# Substitutions in a nanobody designed against a Clostridium DUF4280 domain-containing protein

Target, a DUF4280 domain-containing protein from Clostridium: MAKIYVVRGAKIRCSLGSMDSRIMIPVSHGVYAAEKPVLNINDYKEGQNITHFGICKKTGEPCSPKITGPWDGGQENDFIENVPALRDNCTTNCSCGGEISIVHHDQTPG

Starting nanobody, numbered sequentially along the chain: EVQLVESGGGLVQPGGSLRLSCAASGFTVSTYYMSWVRQAPGKGLEWVSYITWIEGFTNYADSVKGRFTISRDNSKNTLYLQMNSLRAEDTASYYCARFPNYGNPSIVWGQGTLVTVSS

Modelled complex:
């Protein structure tokens, strides 16, 4: 079974956002896919991993997401720093009511 | 003290080009999501473009994709927006913005620079 891990720079979407964002990680966990750092389900920190999704459709103001918790899902057989690796089917939520998801469909090497 | 100072706005004819600059002081632009946001007269904010701190990934609003290019020059600590093929609907005040990170939870805004696209 192909495993679709999420790496730094993957597009993420908030259901209430006006523009897709990029998930980031300033300091790698030390695990790489195609030379890009792989993320885990704990990579949901405002301002480090998840920052903004443009203008919030609910408020009309710049998005400043407050994430309610770690990503749901994850690859239970692959742990990075003692938690599951982040997968393309993972979701989390913004406290404003938006659902945050991974937009990538296929992550081929390179 | 953290500051963002935009320049390069002005009056331009449809089809023309402008380059906006945003000089930053008090922080390093390459360590933040940096963005351009615009507001047309009497309208709400429209998020135009961003560039990420690591690897410089970019994104653009559909309304400007293919015409506008965000970039930065780390040696000058400056963010740019190259605007080509300008249209009347691009008329707006353009703001440079530093988006929050873990240590700095607030958006920092520049003063804005007015771009007017008119015959």
């Amino acid at each position: 079974m192909a495993k679709i891990y999420v790496v730094r720079g993957a597009k993420i979407r908030c259901s209430l956002g006006s523009m897709d964002s990029r998930i980031m990680i300033p300091v790698s966990h030390g695990v790489y896919a195609a030379e890009k750092p792989v993320l885990n389900i704990n990579d949901y920190k405002e301002g480090q991993n998840i920052t903004h999704f443009g203008i919030c459709k609910k408020t009309g103001e710049p998005c400043s997401p407050k994430i309610t918790g770690p990503w749901d899902g994850g690859q239970e057989n692959d742990f990075i720093e003692n938690v599951p690796a982040l997968r393309d089917n993972c979701t989390t939520n913004c406290s404003c009511g938006g659902e945050i998801s991974i937009v990538h469909h296929d992550q081929t090497p390179g | 003290e953290v500051q963002l100072v935009e320049s390069g706005g002005g009056l331009v004819q449809p089809g023309g080009s402008l380059r906006l600059s945003c000089a930053a002081s008090g922080f390093t632009v390459s360590t933040y999501y940096m963005s351009w946001v615009r507001q047309a007269p009497g309208k709400g904010l429209e998020w135009v473009s961003y560039i990420t701190w690591i690897e410089g990934f970019t994104n653009y609003a559909d309304s400007v994709k293919g015409r506008f290019t965000i970039s930065r020059d780390n040696s000058k600590n400056t963010l740019y927006l190259q605007m080509n093929s300008l249209r009347a609907e691009d008329t707006a005040s353009y703001y440079c913005a530093r988006f929050p990170n873990y240590g700095n939870p607030s958006i920092v805004w520049g003063q804005g620079t007015l771009v007017t696209v008119s015959s």

All structures here were computed, and every binding outcome is a prediction drawn from them rather than a measurement.

## The CDR loops facing target Met24 and His52

Trial 1 introduced W53L+I54Q into CDR2 of the starting design, and the variant was predicted to bind far more weakly. Binder Trp53 had packed against target Met24, Gln48 and Thr51, and binder Ile54 against target Arg8, Met24 and Pro26. No reliable bound arrangement was found afterwards. The loss of nonpolar surface may have mattered, but the two substitutions could not be separated.

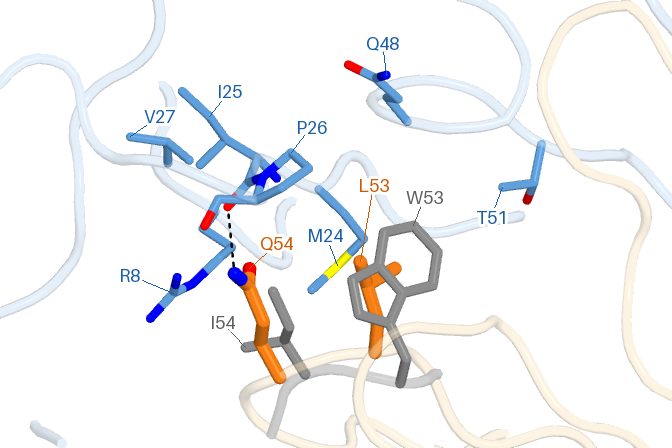
W53L+I54Q with target Arg8, Met24, Pro26, Gln48 and Thr51, showing old side chains in gray, new ones in orange and target residues in blue. Throughout, dashed lines are the polar contacts of just the one model drawn; the text counts only contacts that most of the models share.

In trial 2, Y33R in CDR1 sent computed binding sharply down. The tyrosine had hydrogen-bonded to the backbone of target Arg22 and rested against target Met24, Thr51 and His52. The variant could not be placed with confidence, perhaps because a flexible, positive side chain was a poor replacement for a flat ring beside a target arginine.

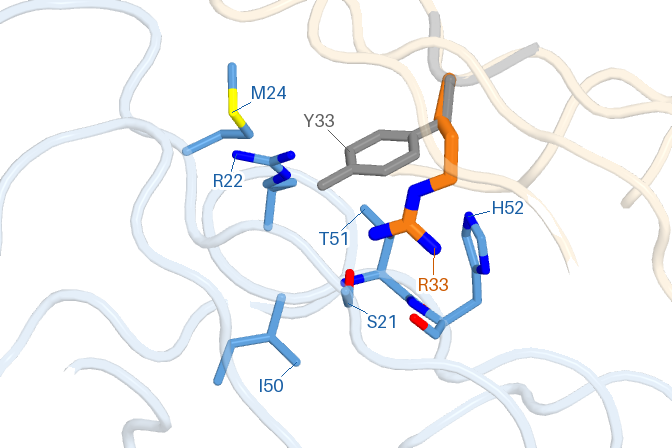
Y33R, laid onto the earlier design's pose, with target Arg22, Met24, Thr51 and His52.

Trial 3 combined N59S+F99M, and weaker binding was predicted. In CDR2, Asn59 had packed on target Met19 and hydrogen-bonded to the backbone of target Asp20, whereas the shorter serine only grazed them. In CDR3, methionine kept the phenylalanine's contact with target His52. Binder Tyr50 gained a hydrogen bond to the target Arg22 backbone, and binder Trp53 left target Met24. Shortening residue 59 was a plausible cause, though it was not tested alone.

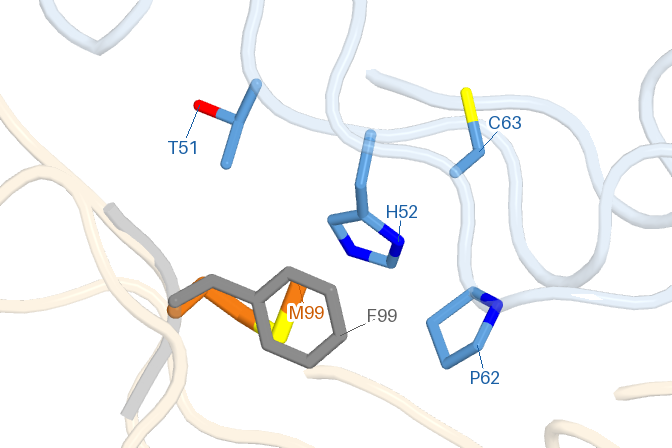
F99M with target Thr51, His52, Pro62 and Cys63.

Trial 4, I107W in CDR3, also lowered computed binding. The tryptophan kept the isoleucine's contact with target Pro62 and reached target His52, but binder Tyr33 lost its own contact with that histidine. The larger ring may have displaced useful packing.

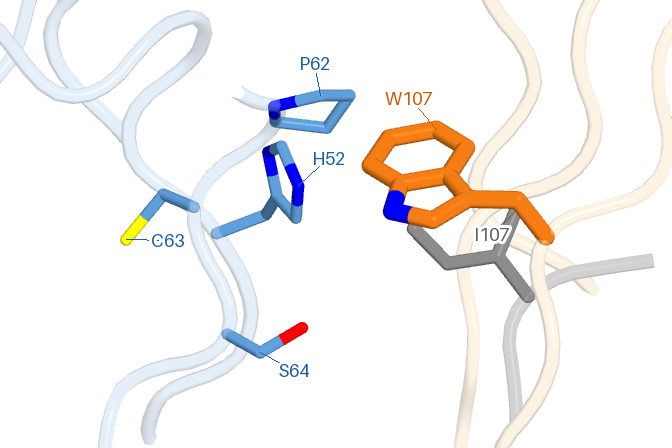
I107W with target His52, Pro62, Cys63 and Ser64.

Trial 5 paired Y33W+F99I and was predicted to bind more tightly, making this variant the incumbent. Binder Trp33 packed on target Arg22, Met24 and Thr51, giving up the tyrosine's hydrogen bond and its contact with target His52. Binder Ile99 met His52 as the phenylalanine had. Elsewhere, binder Trp53 left target Met24 and Thr51, and binder Tyr102 left target Gln48. A broader ring against Arg22 may have helped, but neither substitution could be credited alone.

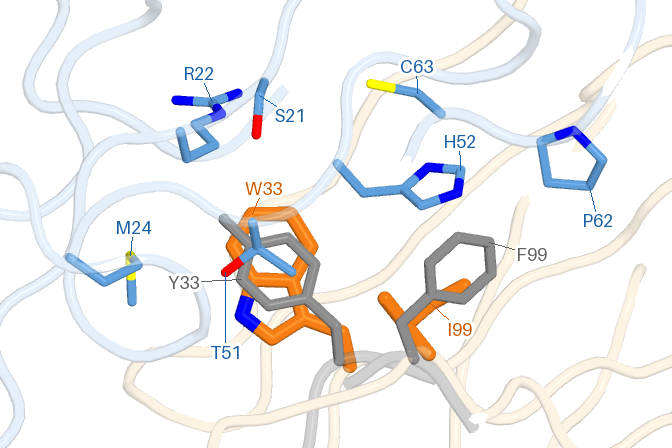
Y33W+F99I with target Arg22, Met24, Thr51 and His52.

## CDR2 along target Arg8 and Arg22

With T52D in trial 6, computed binding fell steeply. Binder Thr52 had packed against target Arg22, and the aspartate variant had no dependable binding position. Although aspartate can pair with arginine, this spot may have been too enclosed to accept a charge.

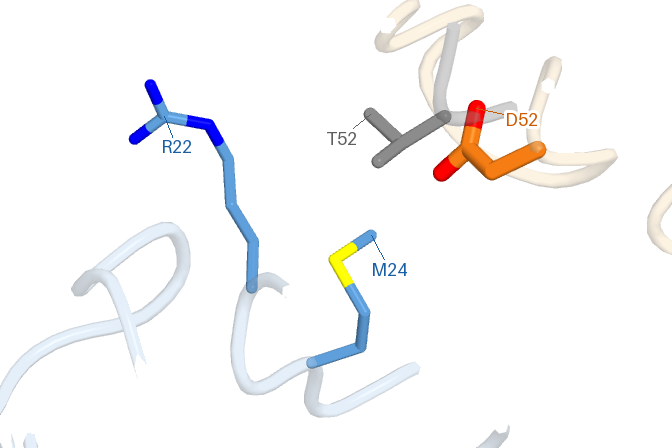
T52D with target Arg22 and Met24.

Trial 7 tested E55H, which was predicted to bind much more weakly. In the incumbent, binder Glu55 formed salt bridges with target Arg8 and Lys36. Histidine hydrogen-bonded to Arg8 and packed against it, but made neither bridge. The neighboring binder Ile54 also came away from target Arg8, Met24 and Pro26. This suggested that a negative charge helped hold the loop against these basic residues.

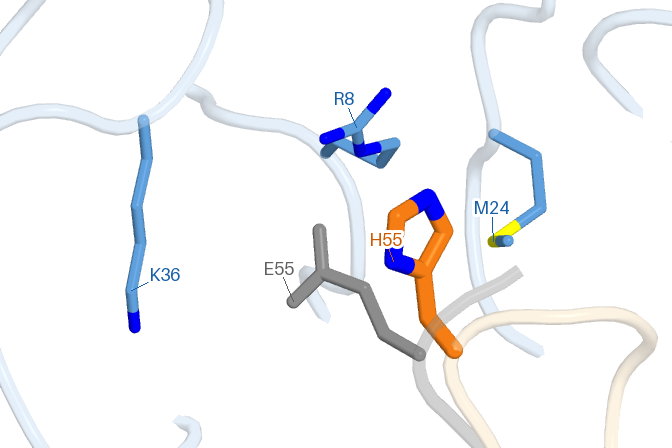
E55H with target Arg8, Met24 and Lys36.

For W53M in trial 8, predicted binding went down. The tryptophan had lain against target Pro26, while methionine only brushed target Met24. Binder Ile54 again lost its packing, and new contacts from binder Glu55 to target Arg8 and from binder Asn101 to target Gly47 did not compensate. The broad ring probably supported the loop as well as covering the proline.

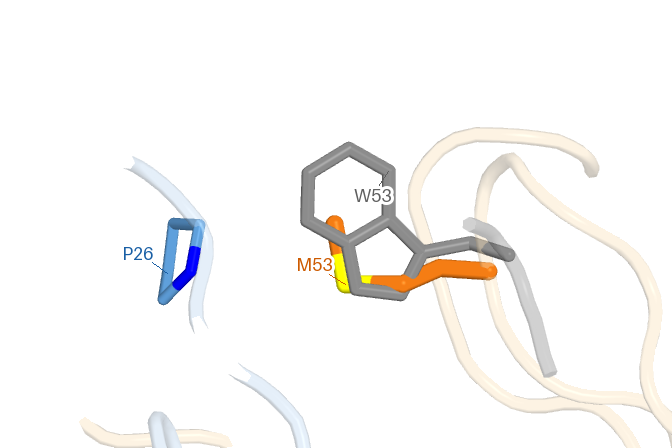
W53M with target Pro26.

Trial 9 made Y50R, and computed binding dropped far below the incumbent's. Binder Tyr50 had covered target Met19, Ser21 and Arg22 and hydrogen-bonded to the backbone of target Asp20. No convincing complex was modelled with arginine, which presumably sacrificed the ring's fit and brought a like charge near Arg22.

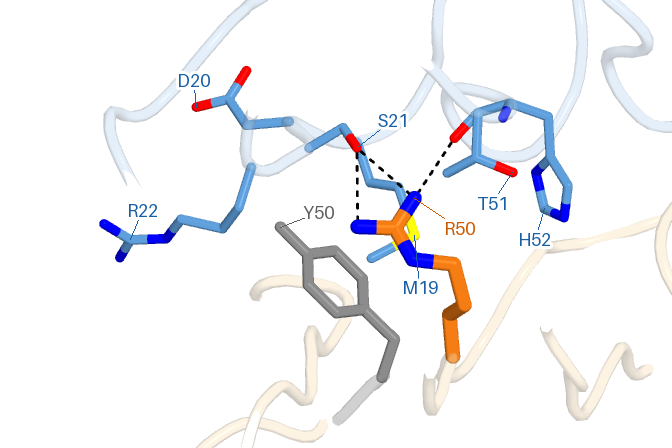
Y50R with target Met19, Asp20, Ser21 and Arg22.

The F57E variant of trial 10 was predicted to bind more weakly. Binder Phe57 had spanned target Arg8, Gly9, Arg22 and Met24. Glutamate retained only the packing on Arg22 and formed no salt bridge. The arginines here seemed to serve as a packing surface, since their long side chains and flat ends can lie against an aromatic ring.

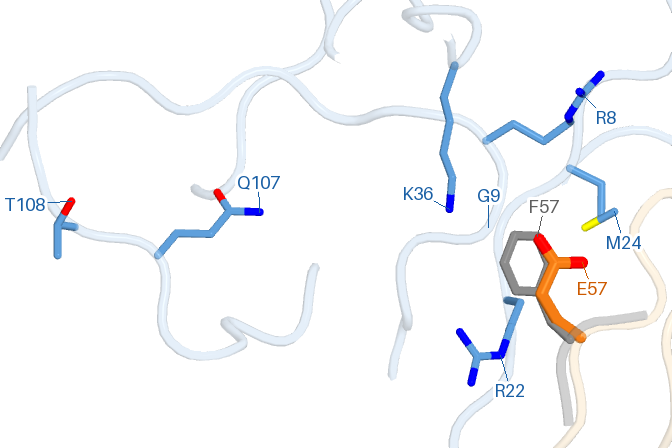
F57E with target Arg8, Gly9, Arg22 and Met24.

In trial 11, T52M reduced computed binding. Methionine kept the threonine's contact with target Arg22 and added target Met24, while binder Trp53 and Tyr102 regained target Met24 and Gln48, respectively. However, binder Trp33 lost target Thr51, binder Tyr50 lost target Ser21, and binder Ile54 lost target Pro26. The longer side chain may have pushed its neighbors out of place.

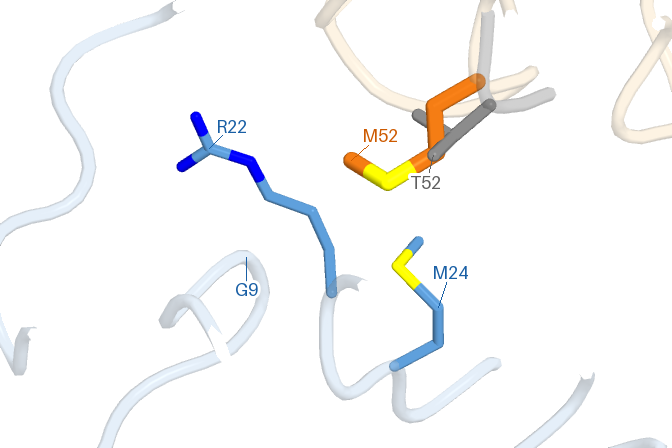
T52M with target Gly9, Arg22 and Met24.

## Target Met19 to Met24 and the His52 loop

Trial 12 brought T58D into CDR2, computed binding went up, and the variant became the incumbent. Like the threonine, binder Asp58 hydrogen-bonded to target Arg22 through its backbone. Binder Phe57 gained a backbone hydrogen bond to the same arginine, and binder Trp53 returned to target Met24. Binder Ile54 lost target Pro26, and binder Glu55 lost its salt bridge to target Arg8. The new carboxylate had no direct partner, so the contacts did not clearly explain the gain. Attraction to the nearby basic surface was one possibility.

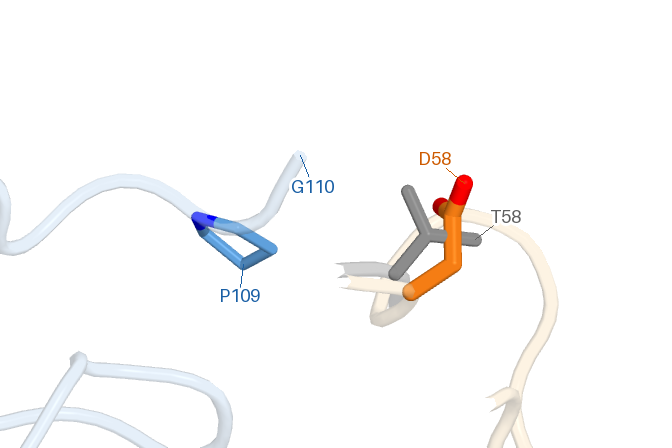
T58D with target Pro109 and Gly110.

Trial 13 repeated T52M on the new incumbent, where it was predicted to bind far more weakly. Binder Thr52 now made only glancing contact with target Met24, yet the methionine variant could not be positioned reliably. A lightly touching residue apparently did not imply spare room.

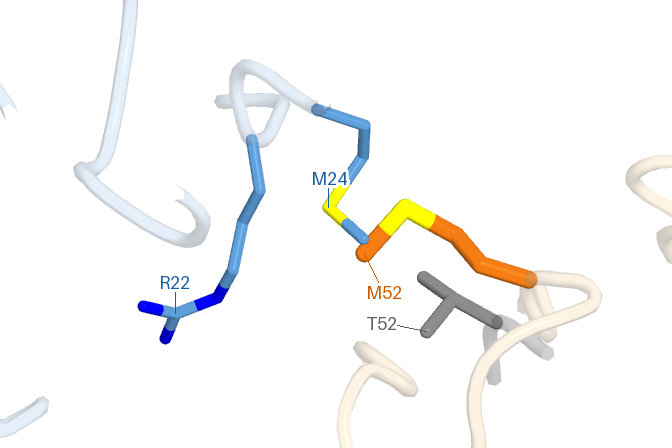
T52M with target Arg22 and Met24.

I99R, in trial 14, caused a large fall in computed binding. Binder Ile99 had packed on target His52, and the arginine variant yielded no trustworthy complex. Phenylalanine, methionine and isoleucine had all maintained that contact, suggesting that the position needed a nonpolar side chain.

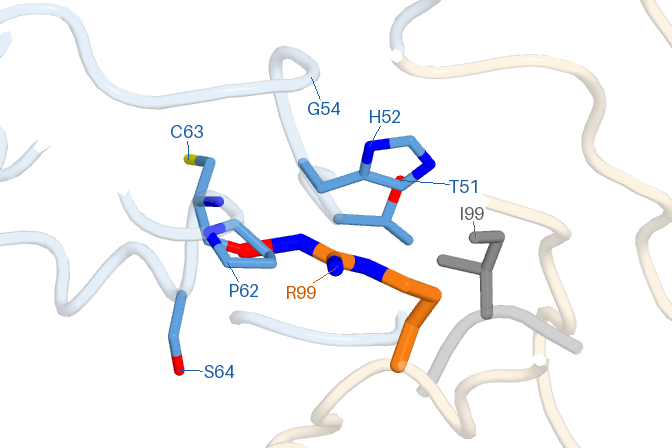
I99R with target Thr51, His52, Gly54 and Pro62.

Trial 15 joined Y50F+T52I, and much weaker binding was predicted. Binder Tyr50 had packed on target Met19 and Ser21, and phenylalanine lacked the hydroxyl for its hydrogen bond to the target Asp20 backbone. Isoleucine added bulk where binder Thr52 had skimmed target Met24. The variant's placement was uncertain, and either substitution or both could have been responsible.

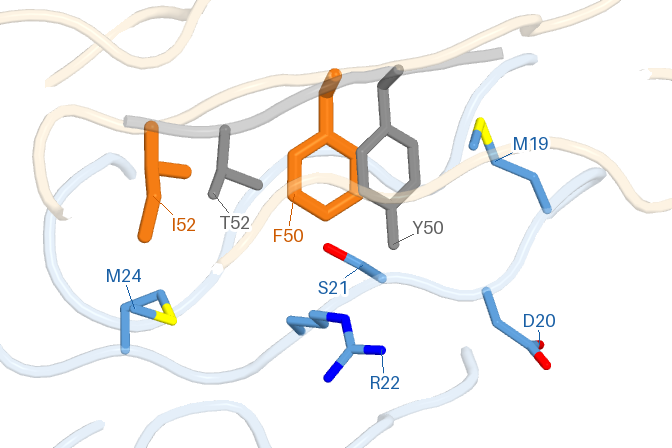
Y50F+T52I with target Met19, Asp20, Ser21, Arg22 and Met24.

## The rim near target Gln48 and Arg8

In trial 16, Y102L in CDR3 left computed binding about the same, and the incumbent was retained. The tyrosine had packed on target Gln48, whereas leucine only skirted target Glu46, Gly47 and Gln48. That contact had come and gone in earlier models and probably contributed little.

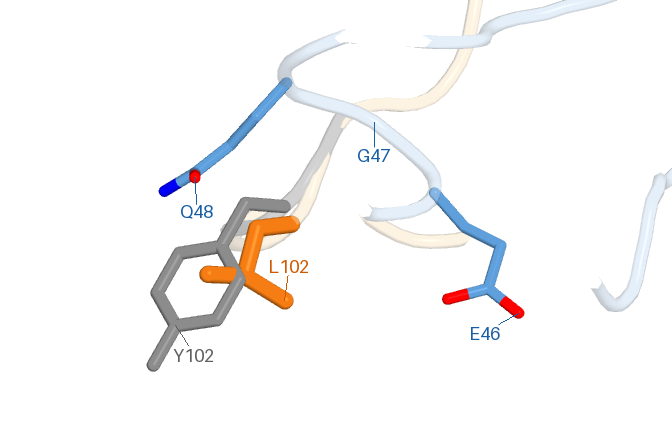
Y102L with target Glu46, Gly47 and Gln48.

Trial 17 introduced I54G, which was predicted to bind more tightly and was carried forward. Binder Ile54 had packed on target Arg8 and Met24, while the glycine made no consistent contact. Instead, binder Thr52 settled against target Arg22 and Met24, and binder Trp53 reached target Arg8. Binder Phe57 lost its backbone hydrogen bond, and framework Trp109 left target Pro62. Glycine's small size and backbone freedom may have let its CDR2 neighbors fit more closely.

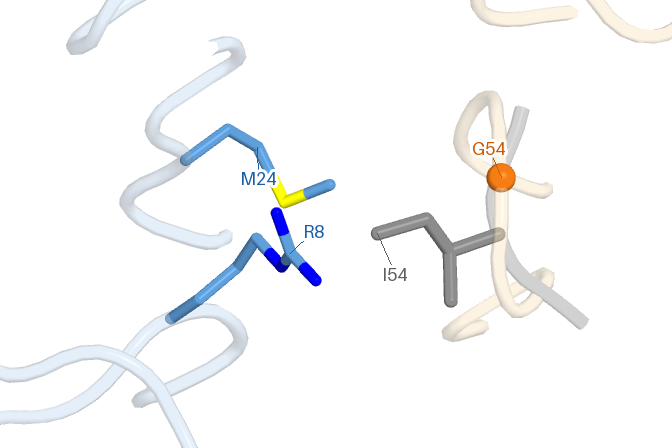
I54G with target Arg8 and Met24.

With F57R in trial 18, computed binding went down. The phenylalanine had covered target Arg8, Gly9, Arg22 and Met24. Arginine still packed on Arg22 and formed a salt bridge with target Asp106, but its charge lay close to target Arg22 and Lys36. Binder Trp53 also lost target Arg8, and binder Asn59 lost target Met19. Because glutamate had also been unfavorable here, losing the ring was the likely common cause, with repulsion a possible added cost.

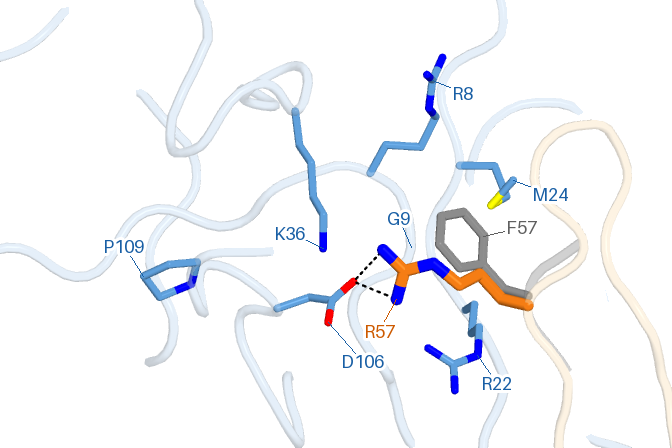
F57R with target Arg8, Gly9, Arg22, Met24, Lys36 and Asp106.

## The assembled interface

The best design came from trial 17 and carried Y33W+I54G+T58D+F99I. It was predicted to bind far more tightly than the starting nanobody, and its interface was modelled with confidence.

Its sequence was: EVQLVESGGGLVQPGGSLRLSCAASGFTVSTYWMSWVRQAPGKGLEWVSYITWGEGFDNYADSVKGRFTISRDNSKNTLYLQMNSLRAEDTASYYCARIPNYGNPSIVWGQGTLVTVSS

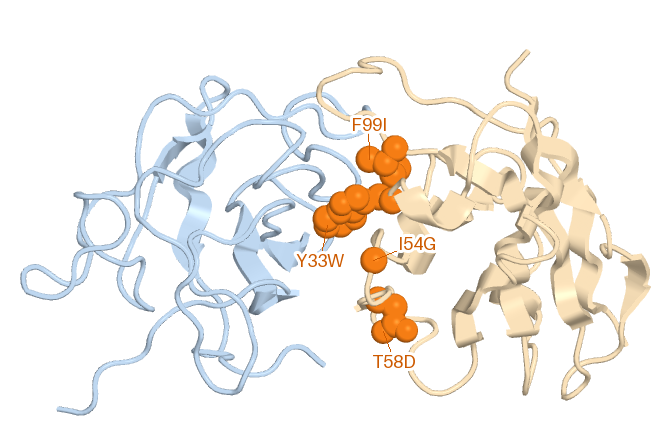
The whole final complex, with the target in pale blue, the binder in pale orange and side chains that differ from the start as orange spheres.

## What the predictions favored against this target

The predictions favored aromatic packing on the surface formed by target Arg8, Arg22 and Met24. Binder Trp33, Trp53 and Phe57 supplied it, with Trp53 extending to target Ile25 and Pro26. Binder position 52 did best as a small, uncharged threonine, and glycine was preferred to isoleucine at 54.

Along target Met19 and Asp20, the models favored binder Tyr50 and Asn59, each of which combined packing with a hydrogen bond to the target backbone. Target His52 was suited to a nonpolar residue at binder position 99. Framework Leu45 and Trp47 covered target Ile55 and Pro62, with Trp47 also reaching target Met19, His52 and Gly54, but neither was varied.

Negative charge was favored at binder position 55, which paired with target Arg8 in the final model, and at 58, for less certain reasons. It was disfavored at 52 and 57, so nearness to a target arginine was not enough. The predictions also argued against arginine at binder positions 33, 50, 57 and 99, extra bulk at 52 or 107, and giving up the ring at 53. Throughout, a substitution's effect on its neighbors' fit often appeared to matter more than the contacts it made itself.